The target is an anti-sigma F factor antagonist from Natranaerobiales.

Target sequence: MDINVQKKGENLIVHLSGELDHHTSNLFREKIDRELKKGIYDNLVLDLSNLSFMDSSGIGAVLGRYKKIKSQNGQVFACGMNEQVKKLAEMSGLTKVINYYQNLSELERKL

Starting nanobody, numbered sequentially like the target: QVQLQESGGGLVQAGGSLRLSCAASGNISSDSWMGWYRQAPGKEREFVAAILGGDVTFYADSVKGRFTISRDNAKNTVYLQMNSLKPEDTAVYYCASGVLRYWGQGTQVTVSS

Here is the predicted structure of the unmutated complex.
């Protein structure tokens, strides 16, 4: 799994490639938590366009980051979920707490 | 591995209340997700409520204001307080943890008019 992080104004933009699952969730947690310690962001933006798979561990890792961002009065956005990822996010309740869009261009118009 | 056991279901009159419990065994972190789902006959299983870390709560629109999810971390137990019950709340209620990874057996809730 590849994780590319960029700061863009008050947004932390995270590009994920590959799979976010039991094997990769700790790398995701550690990388995002390191960036969140550097400052306060208005928005965490998850670009999932190149993410092929997510499981329960992956959703849990995202929810944990949501809790951290919410504690700073921030919001979480996501885009590019494939059908497998979107179904899991809906069933888990993740979509009740994040702002979901079809692609990054659409998402950025809402920031 | 986590095992979940629901209790507290039953038959209740419309407008009444029930409190569901879900006791969890196994290794659960304090930030773990736990949720309640329900499935009425002939319908898909639907999200009811979830709790993250004991203080962040999520609710389906159909139950917001009537249902309250809470957690007792010392007992590894999550609760669903259901007030102002309606016949359309009739379903088998399932507890879940590990973000849909582990499920209980379900407990029947029947609300008569």
């Amino acid at each position: 799994m590849d994780i590319n992080v960029q700061k863009k104004g008050e947004n932390l933009i995270v590009h994920l490639s590959g799979e976010l699952d039991h094997h990769t969730s700790n790398l995701f947690r550690e990388k995002i938590d390191r960036e969140l310690k550097k400052g306060i962001y208005d928005n965490l933006v998850l670009d999932l366009s190149n993410l092929s798979f997510m499981d329960s561990s992956g959703i849990g890792a995202v929810l944990g980051r949501y809790k951290k961002i919410k504690s700073q009065n921030g919001q979480v956005f996501a885009c590019g979920m494939n059908e497998q990822v979107k179904k899991l996010a809906e069933m888990s309740g993740l979509t009740k707490v994040i702002n979901y869009y079809q692609n990054l261009s659409e998402l950025e118009r809402k920031l | 591995q986590v095992q979940l056991q629901e209790s507290g279901g039953g038959l209740v009159q419309a407008g009444g209340s029930l409190r569901l419990s879900c006791a969890a065994s196994g290794n659960i972190s304090s930030d773990s997700w736990m949720g309640w789902y329900r499935q009425a006959p002939g319908k898909e299983r639907e999200f009811v409520a979830a709790i993250l870390g004991g203080d962040v709560t999520f609710y389906a629109d159909s139950v917001k204001g009537r249902f309250t999810i809470s957690r007792d971390n010392a007992k590894n137990t999550v609760y669903l307080q259901m007030n102002s019950l309606k016949p359309e709340d009739t379903a088998v209620y399932y507890c879940a943890s590990g973000v849909l990874r582990y499920w209980g057996q379900g407990t029947q809730v029947t609300v008569s008019s």

The structures and binding effects described here are model predictions, and experiments might show something different.

## Variant 1: Leu100Phe

Leu100Phe enlarges a nanobody CDR3 residue that rests against the target's Met91 and Ser92. Relative to the starting design, it is predicted to diminish binding. The model cannot place the variant reliably, perhaps because a rigid ring fits this spot less well than leucine. The starting sequence remains the best design so far, the parent and benchmark for each variant until it is displaced.

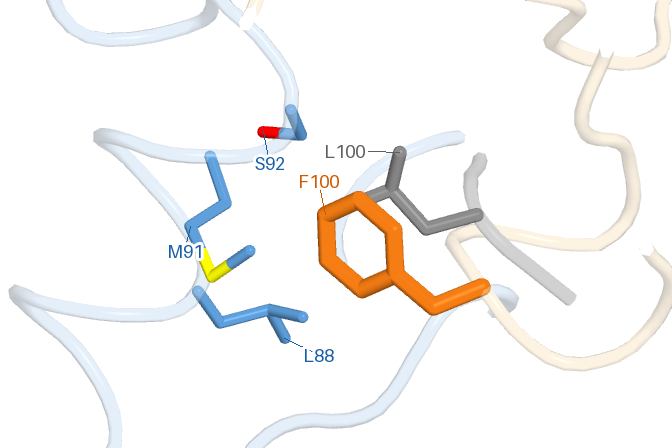
Leu100Phe beside the target's Leu88, Met91 and Ser92, with the old side chain gray, the new one orange and target residues blue. Throughout, dashed lines are the polar contacts of just the one model drawn; the description keeps to bonds found in a majority of the models.

## Variant 2: Asp31Asn/Gly53Lys/Phe58Tyr

Asp31 in CDR1 has no stable contact. In CDR2, Gly53 grazes the target's Lys67, and Phe58 lies against its Leu63 and Val97. Together the mutations are predicted to be severely damaging, and no dependable binding mode emerges. Lys53 may repel Lys67, or the tyrosine hydroxyl may suit its nonpolar surroundings poorly.

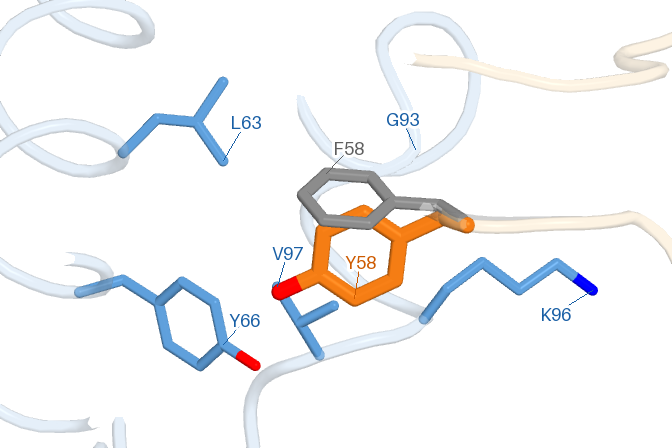
Phe58Tyr, overlaid on the earlier pose, near the target's Leu63, Tyr66 and Val97.

## Variant 3: Trp33Lys/Leu52Phe

Trp33 in CDR1 covers the target's Leu63 and Ser92 and hydrogen-bonds to the Ser92 backbone. Leu52 in CDR2 touches Leu63 and Lys67 of the target. The pair is predicted to diminish binding sharply, leaving the complex unresolved. Trading a broad aromatic ring for a flexible cation is a plausible cause, though neither mutation is tested alone.

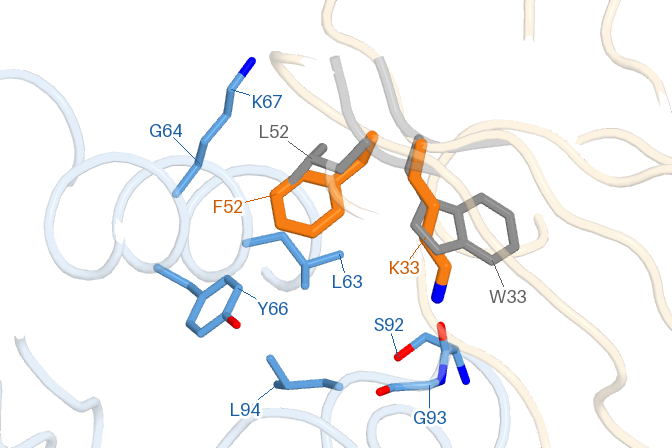
Trp33Lys/Leu52Phe, overlaid on the earlier pose, with the target's Leu63, Lys67 and Ser92.

## Variant 4: Gly53Ser

Gly53Ser adds a small polar side chain where CDR2 only brushes the target's Lys67. A large loss of binding is predicted, with no well-defined placement. So faint a contact does not explain the result. Serine may disturb the loop in this design without supplying a compensating interaction.

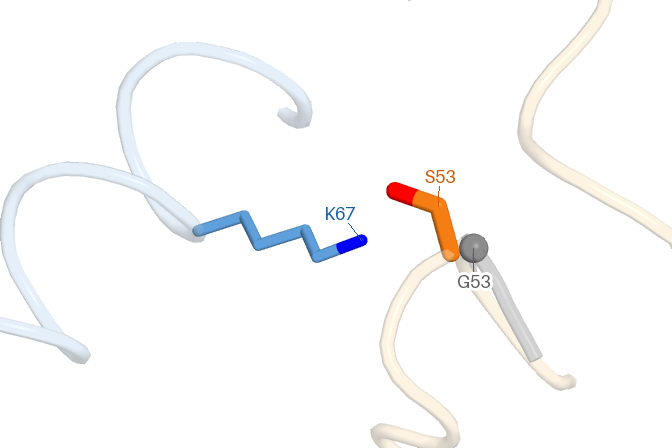
Gly53Ser, overlaid on the earlier pose, beside the target's Lys67.

## Variant 5: Trp33Ser/Gly53Ala

This variant shrinks Trp33, the partner of the target's Leu63 and Ser92, and adds a methyl group at Gly53, near the target's Lys67. It is predicted to be highly damaging, and its orientation is uncertain. Serine cannot cover the surface that tryptophan does, but the alanine may also contribute.

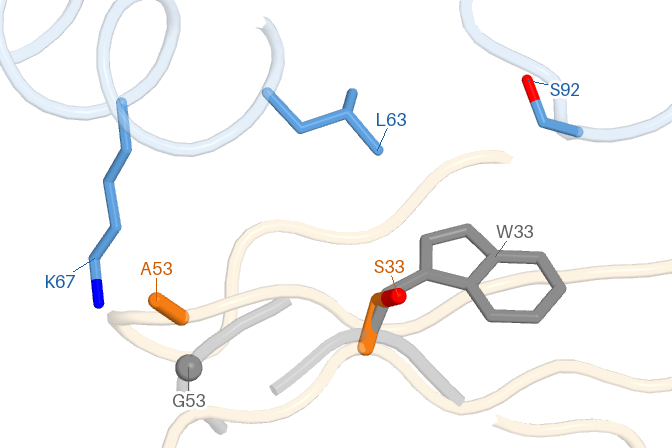
Trp33Ser/Gly53Ala, overlaid on the earlier pose, with the target's Leu63, Lys67 and Ser92.

## Variant 6: Asp31Lys/Val56Ile/Leu100Gly

Asp31 makes no lasting contact, Val56 in CDR2 skims the target's Tyr66, Lys67 and Lys70, and Leu100 meets its Met91 and Ser92. Changing all three is predicted to diminish binding greatly. No reliable complex is obtained. Glycine removes the leucine's packing and may loosen CDR3, making it a likely contributor.

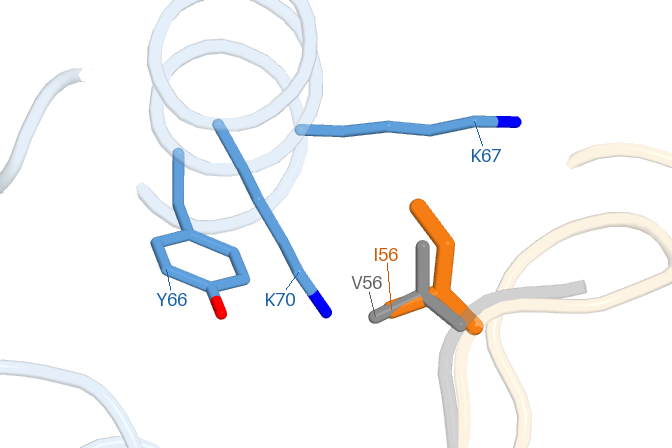
Val56Ile, overlaid on the earlier pose, near the target's Tyr66, Lys67 and Lys70.

## Variant 7: Trp33Gln/Val99Gln/Leu100Tyr

Val99 in CDR3 nestles against the target's Ser56, Ile59 and Ser92, and Trp33 and Leu100 also touch that Ser92. The combination is predicted to be very damaging, and the model settles on no arrangement. Polar groups enter three hydrophobic positions at once, probably at a cost in both fit and desolvation.

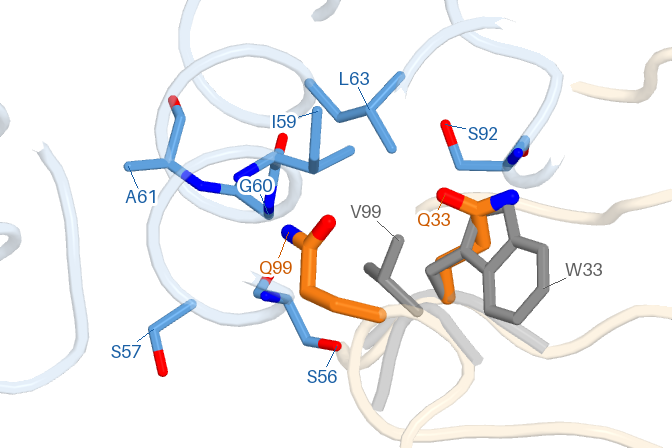
Val99Gln and Trp33Gln, overlaid on the earlier pose, around the target's Ser56, Ile59, Leu63 and Ser92.

## Variant 8: Gly98Arg

Gly98Arg puts a long, charged side chain at a CDR3 position in marginal contact with the target's Ser56. The mutation is predicted to diminish binding, and the placement becomes doubtful. Contacts offer little explanation, though arginine might reshape the loop that presents Val99 and Leu100.

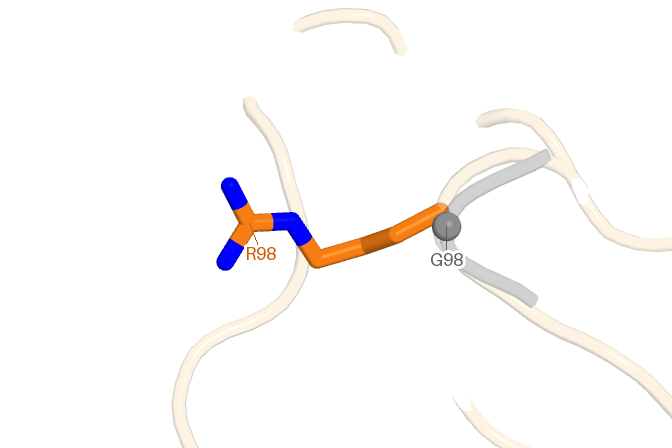
Gly98Arg, with no target residue close enough to be drawn.

## Variant 9: Asp55Leu/Leu100Ala/Arg101Gly

Asp55 in CDR2 forms a salt bridge with the target's Lys67. In CDR3, Leu100 contacts the target's Met91 and Ser92, and Arg101 lightly touches its Ser56 and Ser57. Predicted binding falls steeply, with no trustworthy geometry. Losing an ion pair and hydrophobic bulk together could account for this.

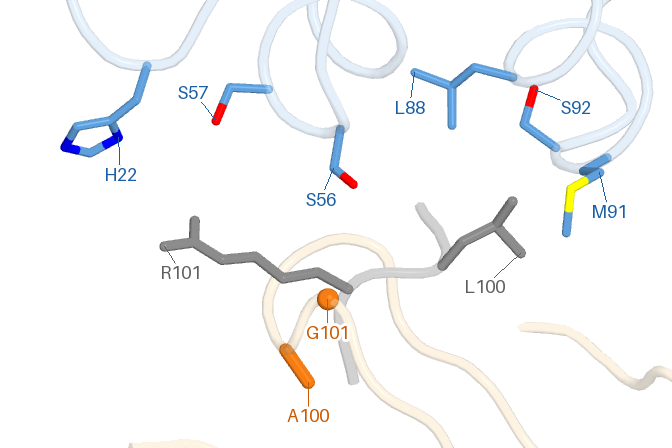
Leu100Ala and Arg101Gly, overlaid on the earlier pose, near the target's Ser56, Ser57, Met91 and Ser92.

## Variant 10: Asp31Phe/Trp33Glu/Leu100Ile

Asp31 has no steady partner, whereas Trp33 and Leu100 share the target's Leu63, Met91 and Ser92. These mutations are predicted to be strongly damaging, and the interface is left undefined. Glutamate would bring a charge against nonpolar Leu63 and cannot donate tryptophan's hydrogen bond, although the other changes may matter too.

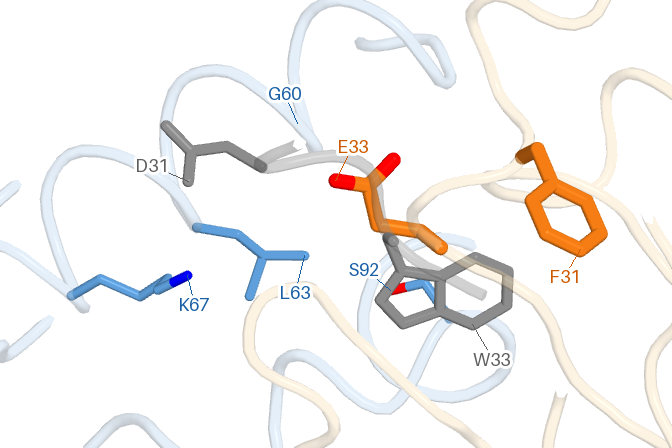
Trp33Glu and Asp31Phe with the target's Gly60, Leu63, Lys67 and Ser92.

## Variant 11: Trp33Lys/Phe58Leu

Both aromatic residues replaced here lean on the target's Leu63, with Trp33 also reaching its Ser92 and Phe58 its Val97. The variant is predicted to diminish binding markedly and has no convincing docked position. The recurring losses when Trp33 is replaced suggest that it anchors the interface.

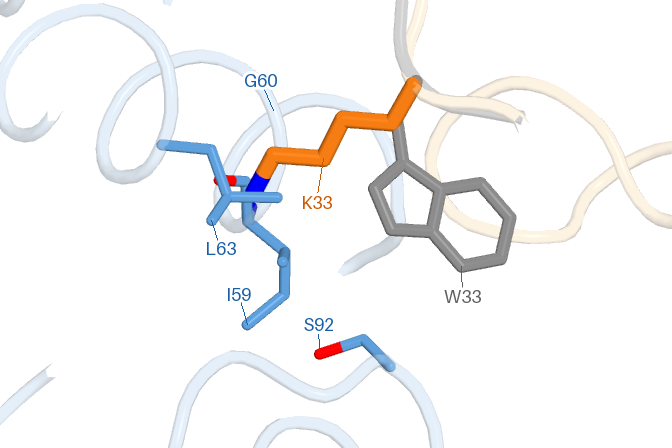
Trp33Lys, overlaid on the earlier pose, facing the target's Ile59, Gly60, Leu63 and Ser92.

## Variant 12: Asp55Lys

Asp55Lys reverses the charge of the residue paired with the target's Lys67. This single mutation is predicted to be severely damaging. The complex cannot be modelled with confidence, most likely because repulsion between two lysines replaces a salt bridge.

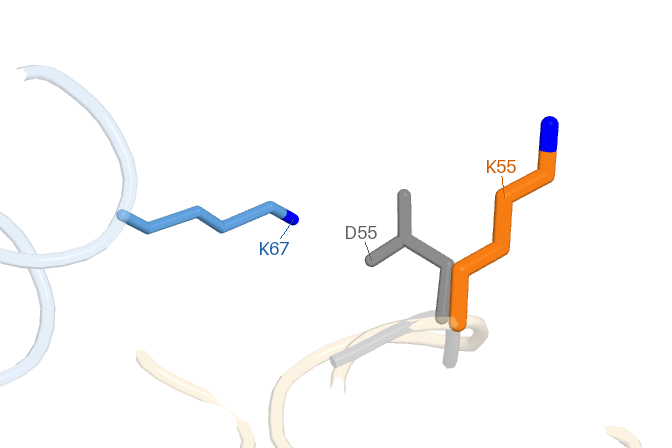
Asp55Lys, overlaid on the earlier pose, next to the target's Lys67.

## Variant 13: Phe58Met

Phe58Met exchanges the ring lying on the target's Leu63 and Val97 for a flexible, still hydrophobic chain. It is predicted to boost binding and gives the new best design so far. Met58 keeps the Val97 contact and reaches the target's Gly93 and Lys96. Elsewhere, the nanobody's Val56 settles against the target's Tyr66, and its Asp61 forms a salt bridge with Lys96. Methionine probably follows this junction of loop and helix more closely than a flat ring, letting neighboring residues approach.

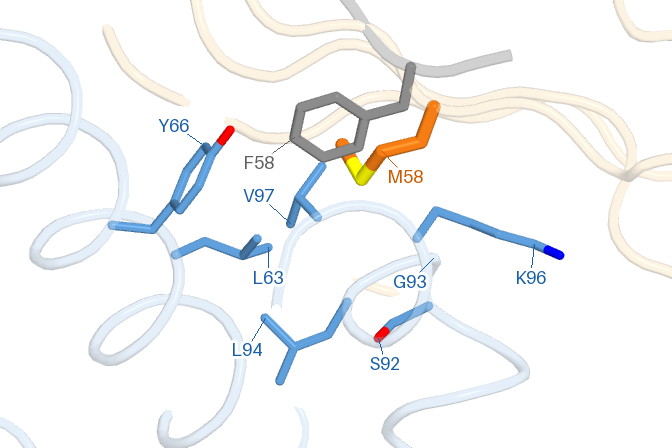
Phe58Met among the target's Leu63, Gly93, Lys96 and Val97.

## Variant 14: Val56Ile/Met58Phe/Arg101Glu

Val56 now touches the target's Tyr66, Met58 spans its Gly93, Lys96 and Val97, and Arg101 brushes its Ser56. Against the Phe58Met design, the three mutations are predicted to diminish binding, so none is kept. Ile56 contacts the target's Lys67 instead, and Glu101 remains peripheral. Phe58 returns to Leu63 and Val97, and the salt bridge from the nanobody's Asp61 disappears. Undoing the methionine substitution is the likeliest cause, since that change helped on its own.

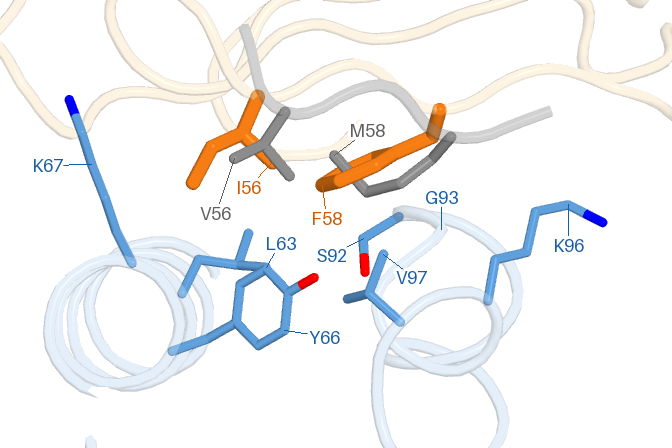
Met58Phe and Val56Ile with the target's Leu63, Tyr66, Lys67 and Val97.

## Variant 15: Leu52Phe/Thr57Ile/Arg101Glu

Leu52 sits on the target's Leu63 and Lys67, while Thr57 in CDR2 and Arg101 only graze its Val97 and Ser56, respectively. This set is predicted to be advantageous and joins Met58 in the best design so far.

Phe52 lies across the target's Gly60, Leu63 and Gly64, where the glycines plausibly leave a flat stretch of helix for a ring. Glu101 hydrogen-bonds to the target's Ser56, and Ile57 stays marginal. The nanobody's Asp55 regains its salt bridge with Lys67, which Val56 now also touches. No mutation can take sole credit, but Phe52 and Glu101 each appeared earlier in a weaker variant, showing how a combination can mask a usable substitution.

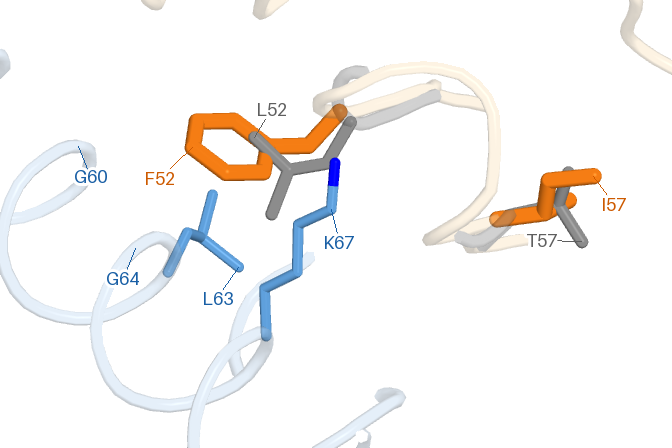
Leu52Phe and Thr57Ile, with the target's Gly60, Leu63, Gly64 and Lys67.

## Variant 16: Phe52Arg/Met58Trp/Tyr59Glu

Phe52 covers the target's Gly60, Leu63 and Gly64, and Met58 touches its Leu63, Gly93, Lys96 and Val97. Tyr59 in CDR2 just reaches the target's Lys96. The mutations are predicted to diminish binding drastically and are discarded. No credible placement remains. Arginine may be unwelcome on a nonpolar patch near Lys67, and tryptophan may be too bulky for methionine's niche.

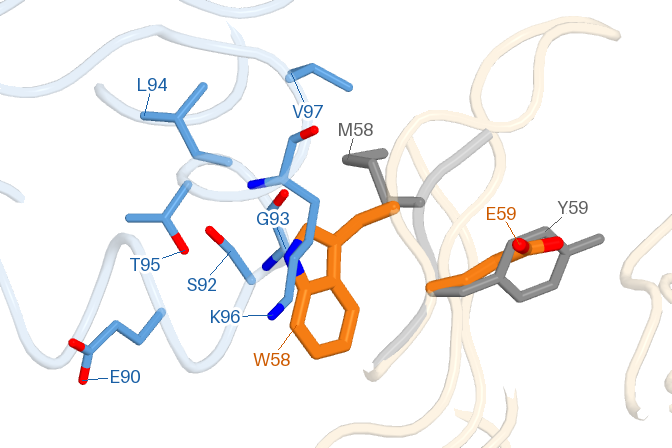
Met58Trp and Tyr59Glu, overlaid on the earlier pose, near the target's Gly93, Lys96 and Val97.

## Variant 17: Gly53Glu/Ile57Leu

In the best design so far, the Gly53 backbone hydrogen-bonds to the target's Lys67, and Ile57 skims its Val97. The pair is predicted to boost binding, and both mutations are kept. Glu53 lies along Lys67 and forms a salt bridge with it, while Leu57 remains at the fringe. The added ion pair is the probable source of the gain, though it is not isolated. Serine, alanine and lysine could offer no such pairing at position 53, but they were also tried in a different background.

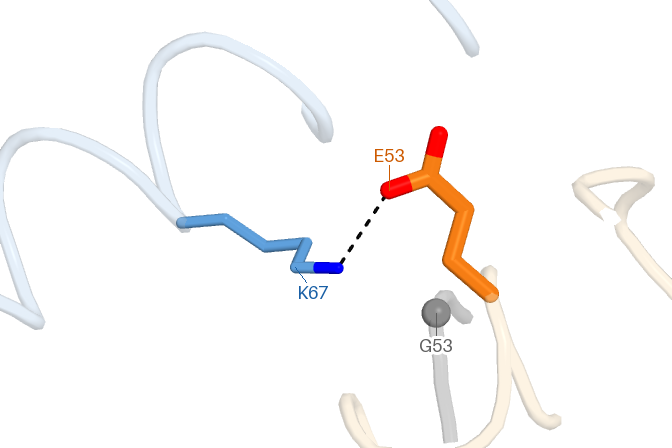
Gly53Glu beside the target's Lys67.

## What the target favors

Variant 17 is the best design overall, carrying Leu52Phe/Gly53Glu/Thr57Leu/Phe58Met/Arg101Glu. It has a confidently modelled interface and is predicted to bind far better than the starting nanobody.

Final sequence: QVQLQESGGGLVQAGGSLRLSCAASGNISSDSWMGWYRQAPGKEREFVAAIFEGDVLMYADSVKGRFTISRDNAKNTVYLQMNSLKPEDTAVYYCASGVLEYWGQGTQVTVSS

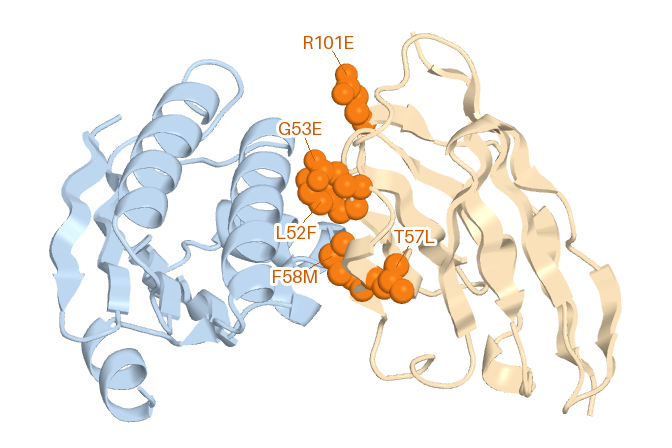
The final complex, with the target pale blue, the nanobody pale orange and side chains that differ from the start as orange spheres.

The predictions favor a hydrophobic core around the target's Met91 and Ser92. The nanobody's Trp33 and framework Tyr37 hydrogen-bond to the backbone of Ser92 and Met91, respectively, with Phe47, Val99 and Leu100 packing nearby. Beside this core, the favored design places an aromatic ring at position 52 over the target's Gly60, Leu63 and Gly64, and a flexible methionine at 58 against its Leu63, Gly93, Lys96 and Val97. The target's Lys67 is best met by acidic side chains at 53 and 55, with Val56 resting on it and on Tyr66. Positions 57 and 101 make no firm contact in the final model, so their preferences are less certain.

The predictions argue against positive charge near the target's Lys67, aromatic rings at nanobody positions 58 and 100, serine at 53 and arginine at 98. They also favor keeping Trp33 and Leu100, since every variant replacing either is predicted to bind less well, though most of that evidence comes from combined mutations.